# Antibody Fv variants against Alba

The target is the nucleoid protein Alba from Desulfurococcaceae.

Target sequence (residues unprefixed): MSSERVLNVGRKSLDDYIVEVILMFQEGSERVVLKGVGPYISRAVDLYNALVSRMGDSVELVKVGIGSERIKGRMKPFIAIEIRKKY

Starting Fv (heavy chain H:, light chain L:, each numbered sequentially): VH: QVQLVQSGAEVKKPGSSVKVSCKASGYTFTNSNINWVRQAPGQGLEYLGIILVFFDATNYNEKFKGRVTITADKSTSTAYMELSSLRSEDTAVYYCARDLEDDNSLSSGMDVWGQGTMVTVSS VL: DVVMTQSPLSLPVTLGQPASISCRSSQSLLVEKDIYNLYWFQQRPGQSPRRLIYQASNRASGVPDRFSGSGSGTDFTLKISRVEAEDVGVYYCMQRLHAELTFGQGTKLEIK

Computed backbone of the complex, before any changes:
Amino acid sequence: MSSERVLNVGRKSLDDYIVEVILMFQEGSERVVLKGVGPYISRAVDLYNALVSRMGDSVELVKVGIGSERIKGRMKPFIAIEIRKKY
Amino acid sequence: QVQLVQSGAEVKKPGSSVKVSCKASGYTFTNSNINWVRQAPGQGLEYLGIILVFFDATNYNEKFKGRVTITADKSTSTAYMELSSLRSEDTAVYYCARDLEDDNSLSSGMDVWGQGTMVTVSS
Amino acid sequence: DVVMTQSPLSLPVTLGQPASISCRSSQSLLVEKDIYNLYWFQQRPGQSPRRLIYQASNRASGVPDRFSGSGSGTDFTLKISRVEAEDVGVYYCMQRLHAELTFGQGTKLEIK
Repeated sequence: MSSERVLNVGRKSLDDYIVEVILMFQEGSERVVLKGVGPYISRAVDLYNALVSRMGDSVELVKVGIGSERIKGRMKPFIAIEIRKKY
Repeated sequence: QVQLVQSGAEVKKPGSSVKVSCKASGYTFTNSNINWVRQAPGQGLEYLGIILVFFDATNYNEKFKGRVTITADKSTSTAYMELSSLRSEDTAVYYCARDLEDDNSLSSGMDVWGQGTMVTVSS
Repeated sequence: DVVMTQSPLSLPVTLGQPASISCRSSQSLLVEKDIYNLYWFQQRPGQSPRRLIYQASNRASGVPDRFSGSGSGTDFTLKISRVEAEDVGVYYCMQRLHAELTFGQGTKLEIK
């Protein structure tokens, strides 16, 4: 499976991220992972909610993962929200 | 027959704005994305941005953020690209190109292009 | 940004001979299992670009079968098995992995 199916949520506007996710689906990705690390965890959830609002039944929550990972020698918390297109 | 027909050539002064139209026909406009690409004389292709017509959602090349605005009018099946604060280096042919998701839509990606609109910026 | 590098930039070819154009990306264009967001366009003199190849290897409708695309990962090739006079123009590769798309520099194909 391709590592390009992960969207790392950062400082871009939610509207910019929504366009990226929709294009990922249009380009052939069946599943996209919205990943938020540290201060961007809440933004990943905000993005998920915005995608559901815009796409409705066209998107489905597959799973949510939480945990910590080592980034440049430091442990940072994360959320990984996996969604799929339904149509 | 699927077509994208663009507005005619424009001559503009530095500091002004230009708005190029792209009228779609022969397909369901709201099912498409419209990309905007330009080509300066003798140069390659440069991407400006996109509108996802169904969602009325836009994304812009960072180089042009703040100067480019892309819109669509669903009632007339027409997309627009407006570029402000024009400079001589903005002289180019401006193209619209569609993405259309069809059956097994992995094939979408600028499949139909407009004829181009020459924009000349000179004092 | 994904940088797309084409070679050669100028390609003089004898009529009837094969031609090959390389496109290299700065990162993998893999979307998922064997699907690559790599496209080839032809721009004949004085015309708008025309899509030739989508997703690295699929020929667009109406494109002659002398055109073929191949490659994976970061390395892609457009081939013309027998160049005809109508093939004169500039060829561009393009990636669209994200909303921000990038083109290669273009390869100008000319008849010797």

Every structure and binding effect described here is a computational prediction, not a measurement.

## L:A99F

L:A99 in CDR-L3 only grazes the helix residues V19, E20 and L23. When it comes to L:A99F, predicted binding gets worse, and the starting design remains the incumbent. The variant cannot be placed reliably on the target, possibly because a phenyl ring is too bulky to fit against the helix.

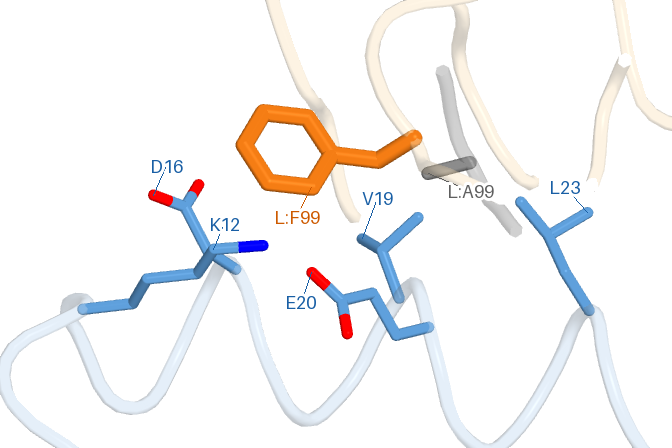
L:A99F near V19, E20 and L23, with the old side chain gray, the new one orange and target residues blue. Here and below, any dashes link polar atoms that lie close in one sampled model; a bond that most other predictions lack is treated as absent in the text.

## L:L97F

L:L97 in CDR-L3 makes slight contact with E27. The L:L97F variant is predicted to bind about as well as the incumbent and is not kept. The ring rests against R5, a common partner for aromatics, but apparently adds little.

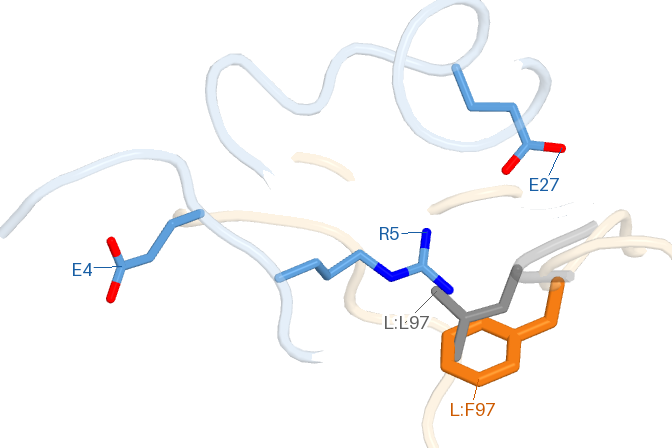
L:L97F with E4, R5 and E27.

## L:L97K

The same leucine beside E27 becomes lysine. The prediction is no real change from the incumbent, so leucine stays. The lysine's backbone hydrogen-bonds to R5, as does L:H98. No salt bridge to E27 forms, and side-chain identity seems to matter little here.

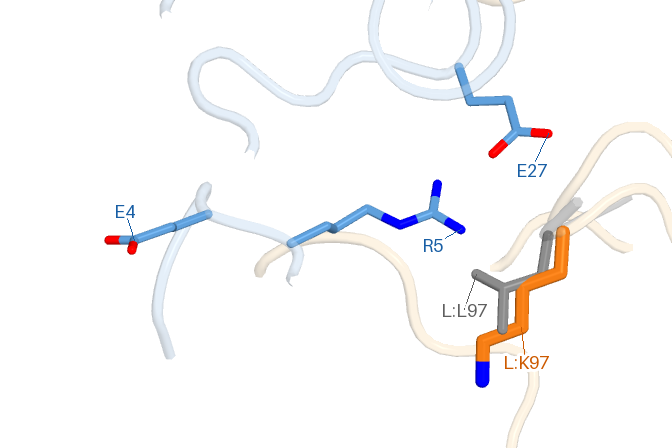
L:L97K with E4, R5 and E27.

## L:L30W

L:L30 in CDR-L1 has no lasting contact with the target. Under L:L30W, the interaction is expected to be essentially unaffected, and the swap is dropped. Even tryptophan only brushes R5, which suggests a peripheral position.

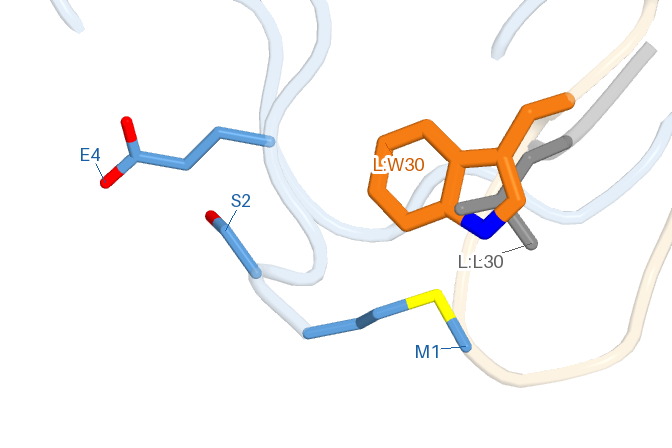
L:L30W with M1, S2 and E4.

## H:S105G

H:S105 in CDR-H3 makes no consistent target contact. With glycine here, predicted binding gets better, and the variant becomes the incumbent.

The glycine hardly reaches K85, but nearby H:S107 gains a backbone-to-backbone hydrogen bond with Q26. L:E32 also comes close to the like-charged E30. Removing the serine may help indirectly, by letting the loop settle differently.

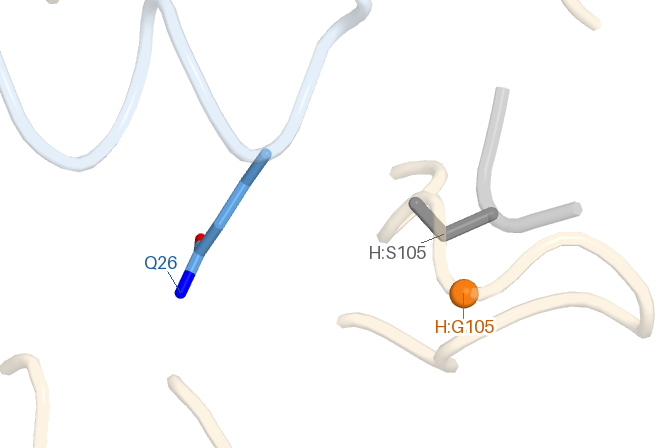
H:S105G with Q26.

## H:A57L

H:A57 in CDR-H2 lightly touches V19 and R54. The H:A57L variant is a better predicted binder than the incumbent and replaces it.

Leucine nestles against D15, I18, V19 and R54, probably covering nonpolar helix surface that alanine leaves open. Elsewhere, L:E32 meets S3, L:H98 gains a backbone hydrogen bond to E27, and L:A99 loses its packing against E20.

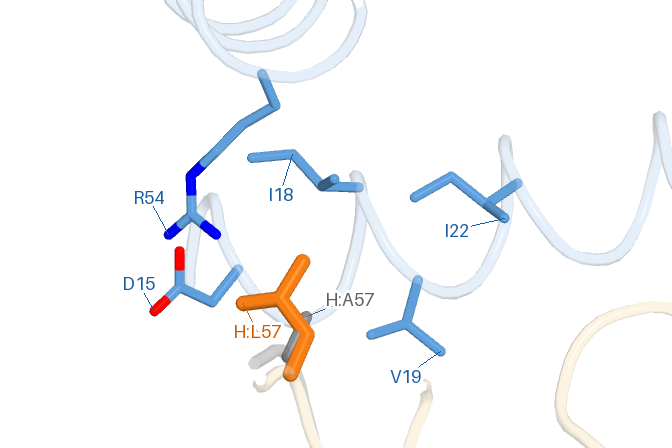
H:A57L with D15, I18, V19, I22 and R54.

## H:S107E

H:S107 in CDR-H3 lies against Q26, and their backbones share a hydrogen bond. H:S107E is a computed regression from the incumbent, so serine stays. Glutamate finds no stable partner, and H:E101 loses its salt bridge with K85. A longer, charged side chain may displace this already acidic loop.

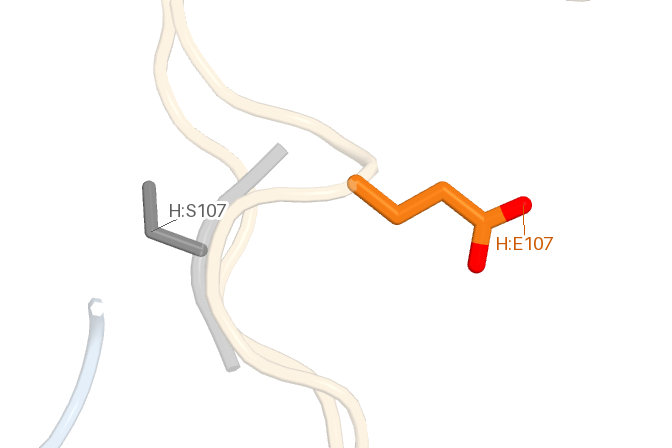
H:S107E, with the old binder laid onto the new pose and no target residue near enough to draw.

## H:L52W and L:H98W

H:L52 in CDR-H2 sits on V19 and I22. L:H98 in CDR-L3 contacts M24 and hydrogen-bonds to R5 and, through backbone, to E27. With tryptophan at both, the modelled interaction is strongly disfavoured, and neither swap is kept. No dependable pose emerges. Crowding is plausible, but the effect cannot be assigned to either swap alone.

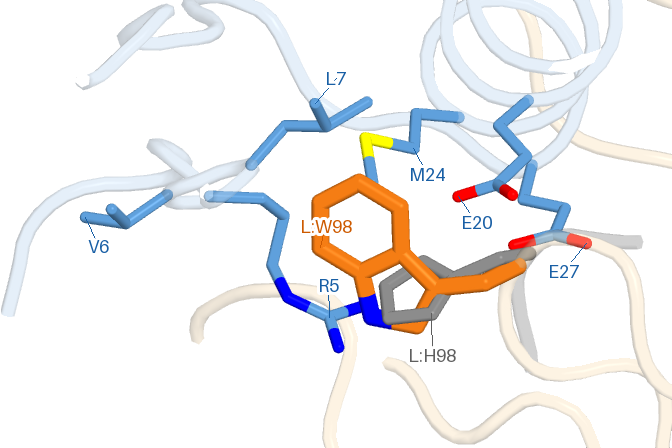
L:H98W laid onto the earlier pose, with R5, E20, M24 and E27.

## L:V31I

L:V31 in CDR-L1 rests on G28 in the incumbent. When it comes to L:V31I, predicted binding stays about where it is, and valine remains. Isoleucine leans on E27 while L:N37 stops doing so, perhaps an even trade.

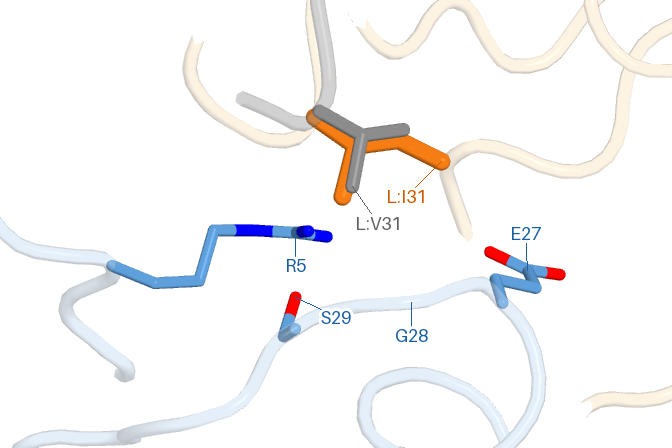
L:V31I with R5, E27, G28 and S29.

## H:F55W and L:E32G

H:F55 in CDR-H2 covers I22, R54 and M55, with a backbone hydrogen bond to R54. L:E32 in CDR-L1 touches and hydrogen-bonds to S3 but lies near E30. The double variant is predicted to bind better than the incumbent, and both swaps carry forward.

Tryptophan retains I22, M55 and the bond to R54, while glycine only skims S3. L:V31 and L:L97 pick up R5, and L:Q55 bonds to the E27 backbone. L:N37 loses its E27 packing, and L:H98 lets go of M24 and E27. The larger ring, relief of charge repulsion or both could be responsible, since neither swap is tested alone.

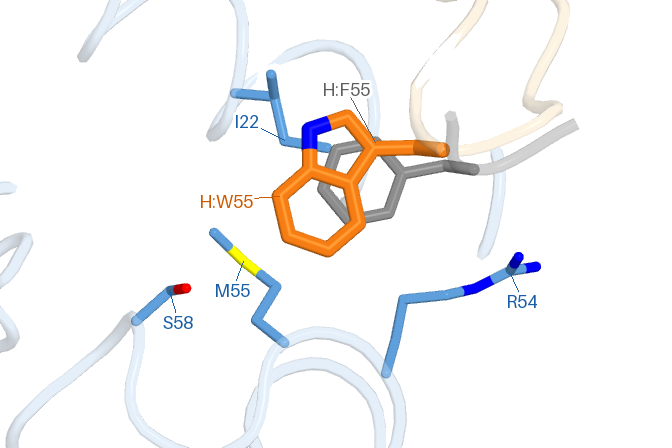
H:F55W with I22, R54, M55 and S58.

## L:N37S

L:N37 in CDR-L1 hydrogen-bonds to E27. L:N37S is a computed improvement on the incumbent and is adopted.

Serine keeps that bond, L:Y39 adds another to E27, and L:V31 gains contact with E27 and a backbone hydrogen bond to S29. L:Q55 loses its bond to the E27 backbone, and H:N59 releases D16 and V19. The shorter side chain may let its neighbours close around E27.

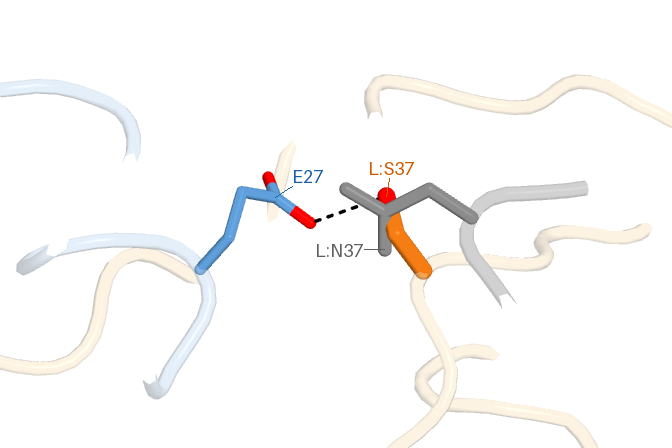
L:N37S with E27.

## L:K33R

L:K33 in CDR-L1 grazes M1 and S3. Under L:K33R, the predicted interaction is largely unaffected, and lysine stays. Arginine makes the same faint contacts, so the N-terminus seems to offer neither cation much.

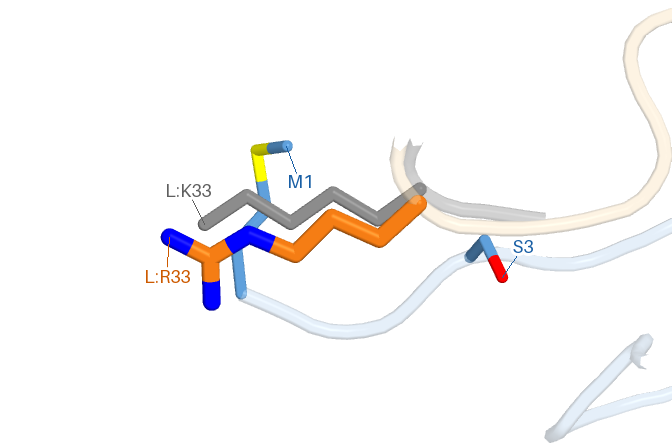
L:K33R with M1 and S3.

## H:L57E

H:L57 lies against D15, I18, V19 and R54. With glutamate here, predicted binding gets much worse, and leucine is retained. The pose is too uncertain to assign contacts. Burying a charge against I18 and V19, beside acidic D15, likely costs more than pairing with R54 could repay.

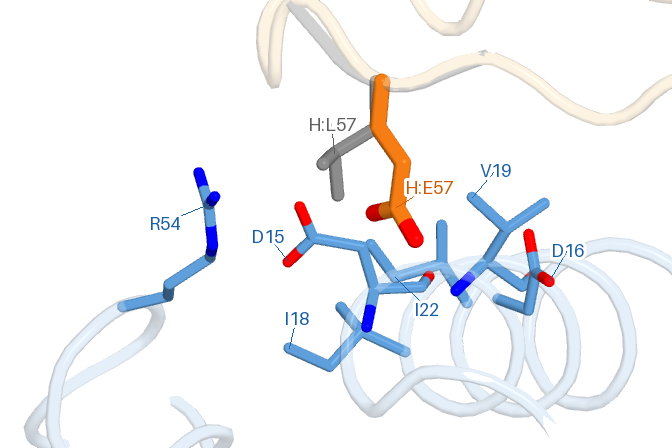
H:L57E laid onto the earlier pose, with D15, I18, V19 and R54.

## L:R96N

L:R96 in CDR-L3 lies along E27 and forms a salt bridge with it. The L:R96N variant is a far worse predicted binder than the incumbent and is discarded.

Asparagine scarcely reaches E27, and the backbone hydrogen bonds from L:L97 to R5 and L:A99 to E20 disappear. H:N59 regains V19 and L:H98 engages R5 and M24, but these apparently cannot replace a long, positive partner for E27.

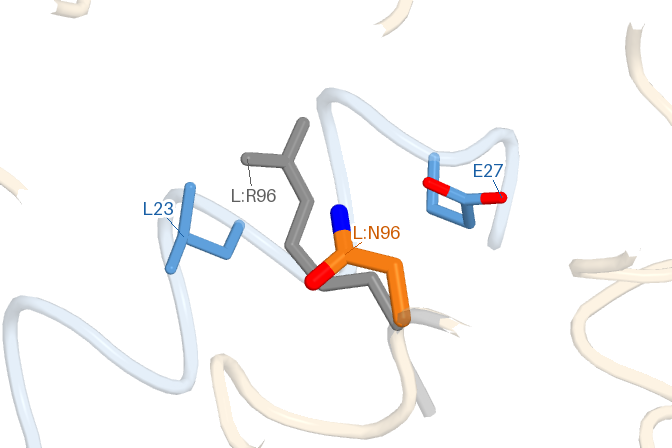
L:R96N with L23 and E27.

## H:G105R

H:G105 brushes F25, Q26 and Y87. H:G105R gives no appreciable computed change from the incumbent, so glycine stays.

Arginine holds no persistent contact, H:S107 loses its backbone bond with Q26, and L:R96 loses its packing against E27. The contacts do not explain why this costs so little. The earlier gain here may owe more to losing serine than to having glycine.

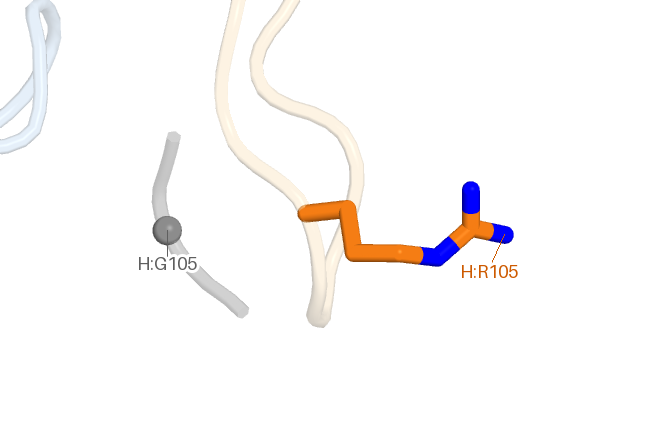
H:G105R, with the old binder laid onto the new pose and no target residue near enough to draw.

## L:K33I

L:K33, in marginal contact with M1 and S3, becomes isoleucine. Under this swap, the interaction is expected to be about the same, and the incumbent stands. Isoleucine settles against M1 and S2, a chain end that may be too mobile to reward packing.

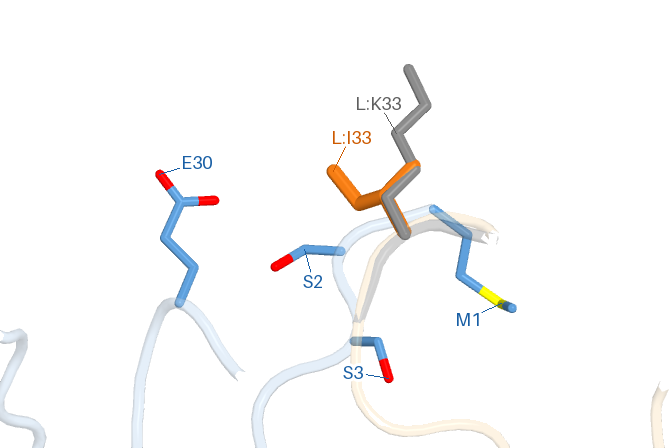
L:K33I with M1, S2, S3 and E30.

## Combined swaps

The best design carries H:F55W, H:A57L, H:S105G, L:E32G and L:N37S. It is predicted to bind far better than the start, with a confidently modelled interface.

Final Fv: VH: QVQLVQSGAEVKKPGSSVKVSCKASGYTFTNSNINWVRQAPGQGLEYLGIILVFWDLTNYNEKFKGRVTITADKSTSTAYMELSSLRSEDTAVYYCARDLEDDNGLSSGMDVWGQGTMVTVSS VL: DVVMTQSPLSLPVTLGQPASISCRSSQSLLVGKDIYSLYWFQQRPGQSPRRLIYQASNRASGVPDRFSGSGSGTDFTLKISRVEAEDVGVYYCMQRLHAELTFGQGTKLEIK

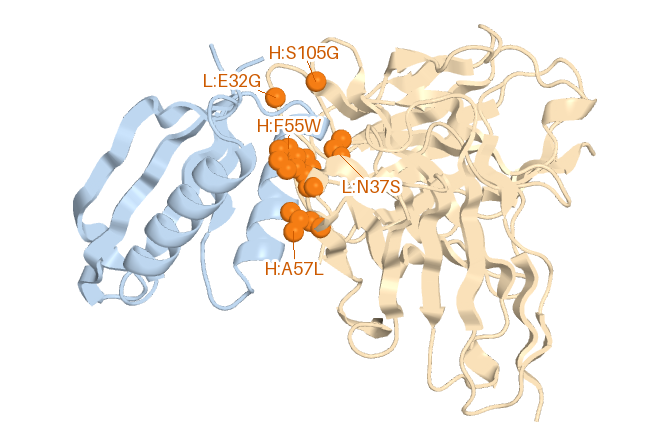
The final complex, with Alba pale blue, the Fv pale orange and side chains that differ from the start as orange spheres.

## What Alba wants from a binder

The predictions favour hydrophobic CDR-H2 side chains over the helical patch of I18, V19, I22 and M55: leucine at H:52 and H:57, and an aromatic ring at H:55.

They also favour polar partners for Q26 and E27. E27 takes a salt bridge from L:R96 and hydrogen bonds from L:Y39 and the small L:S37. Q26 bonds to H:N33, H:E101 and the H:S107 backbone. Salt bridges from H:K65 to D16 and H:E101 to K85 are also present, though no swap tests them directly.

The predictions argue against glutamate at H:57 or H:107, losing the arginine at L:96, a bulky ring at L:99, and tryptophans at H:52 and L:98 together. An acid at L:32, near E30, may also be worth avoiding. The swaps tried at L:30, L:31, L:33 and L:97 make little predicted difference.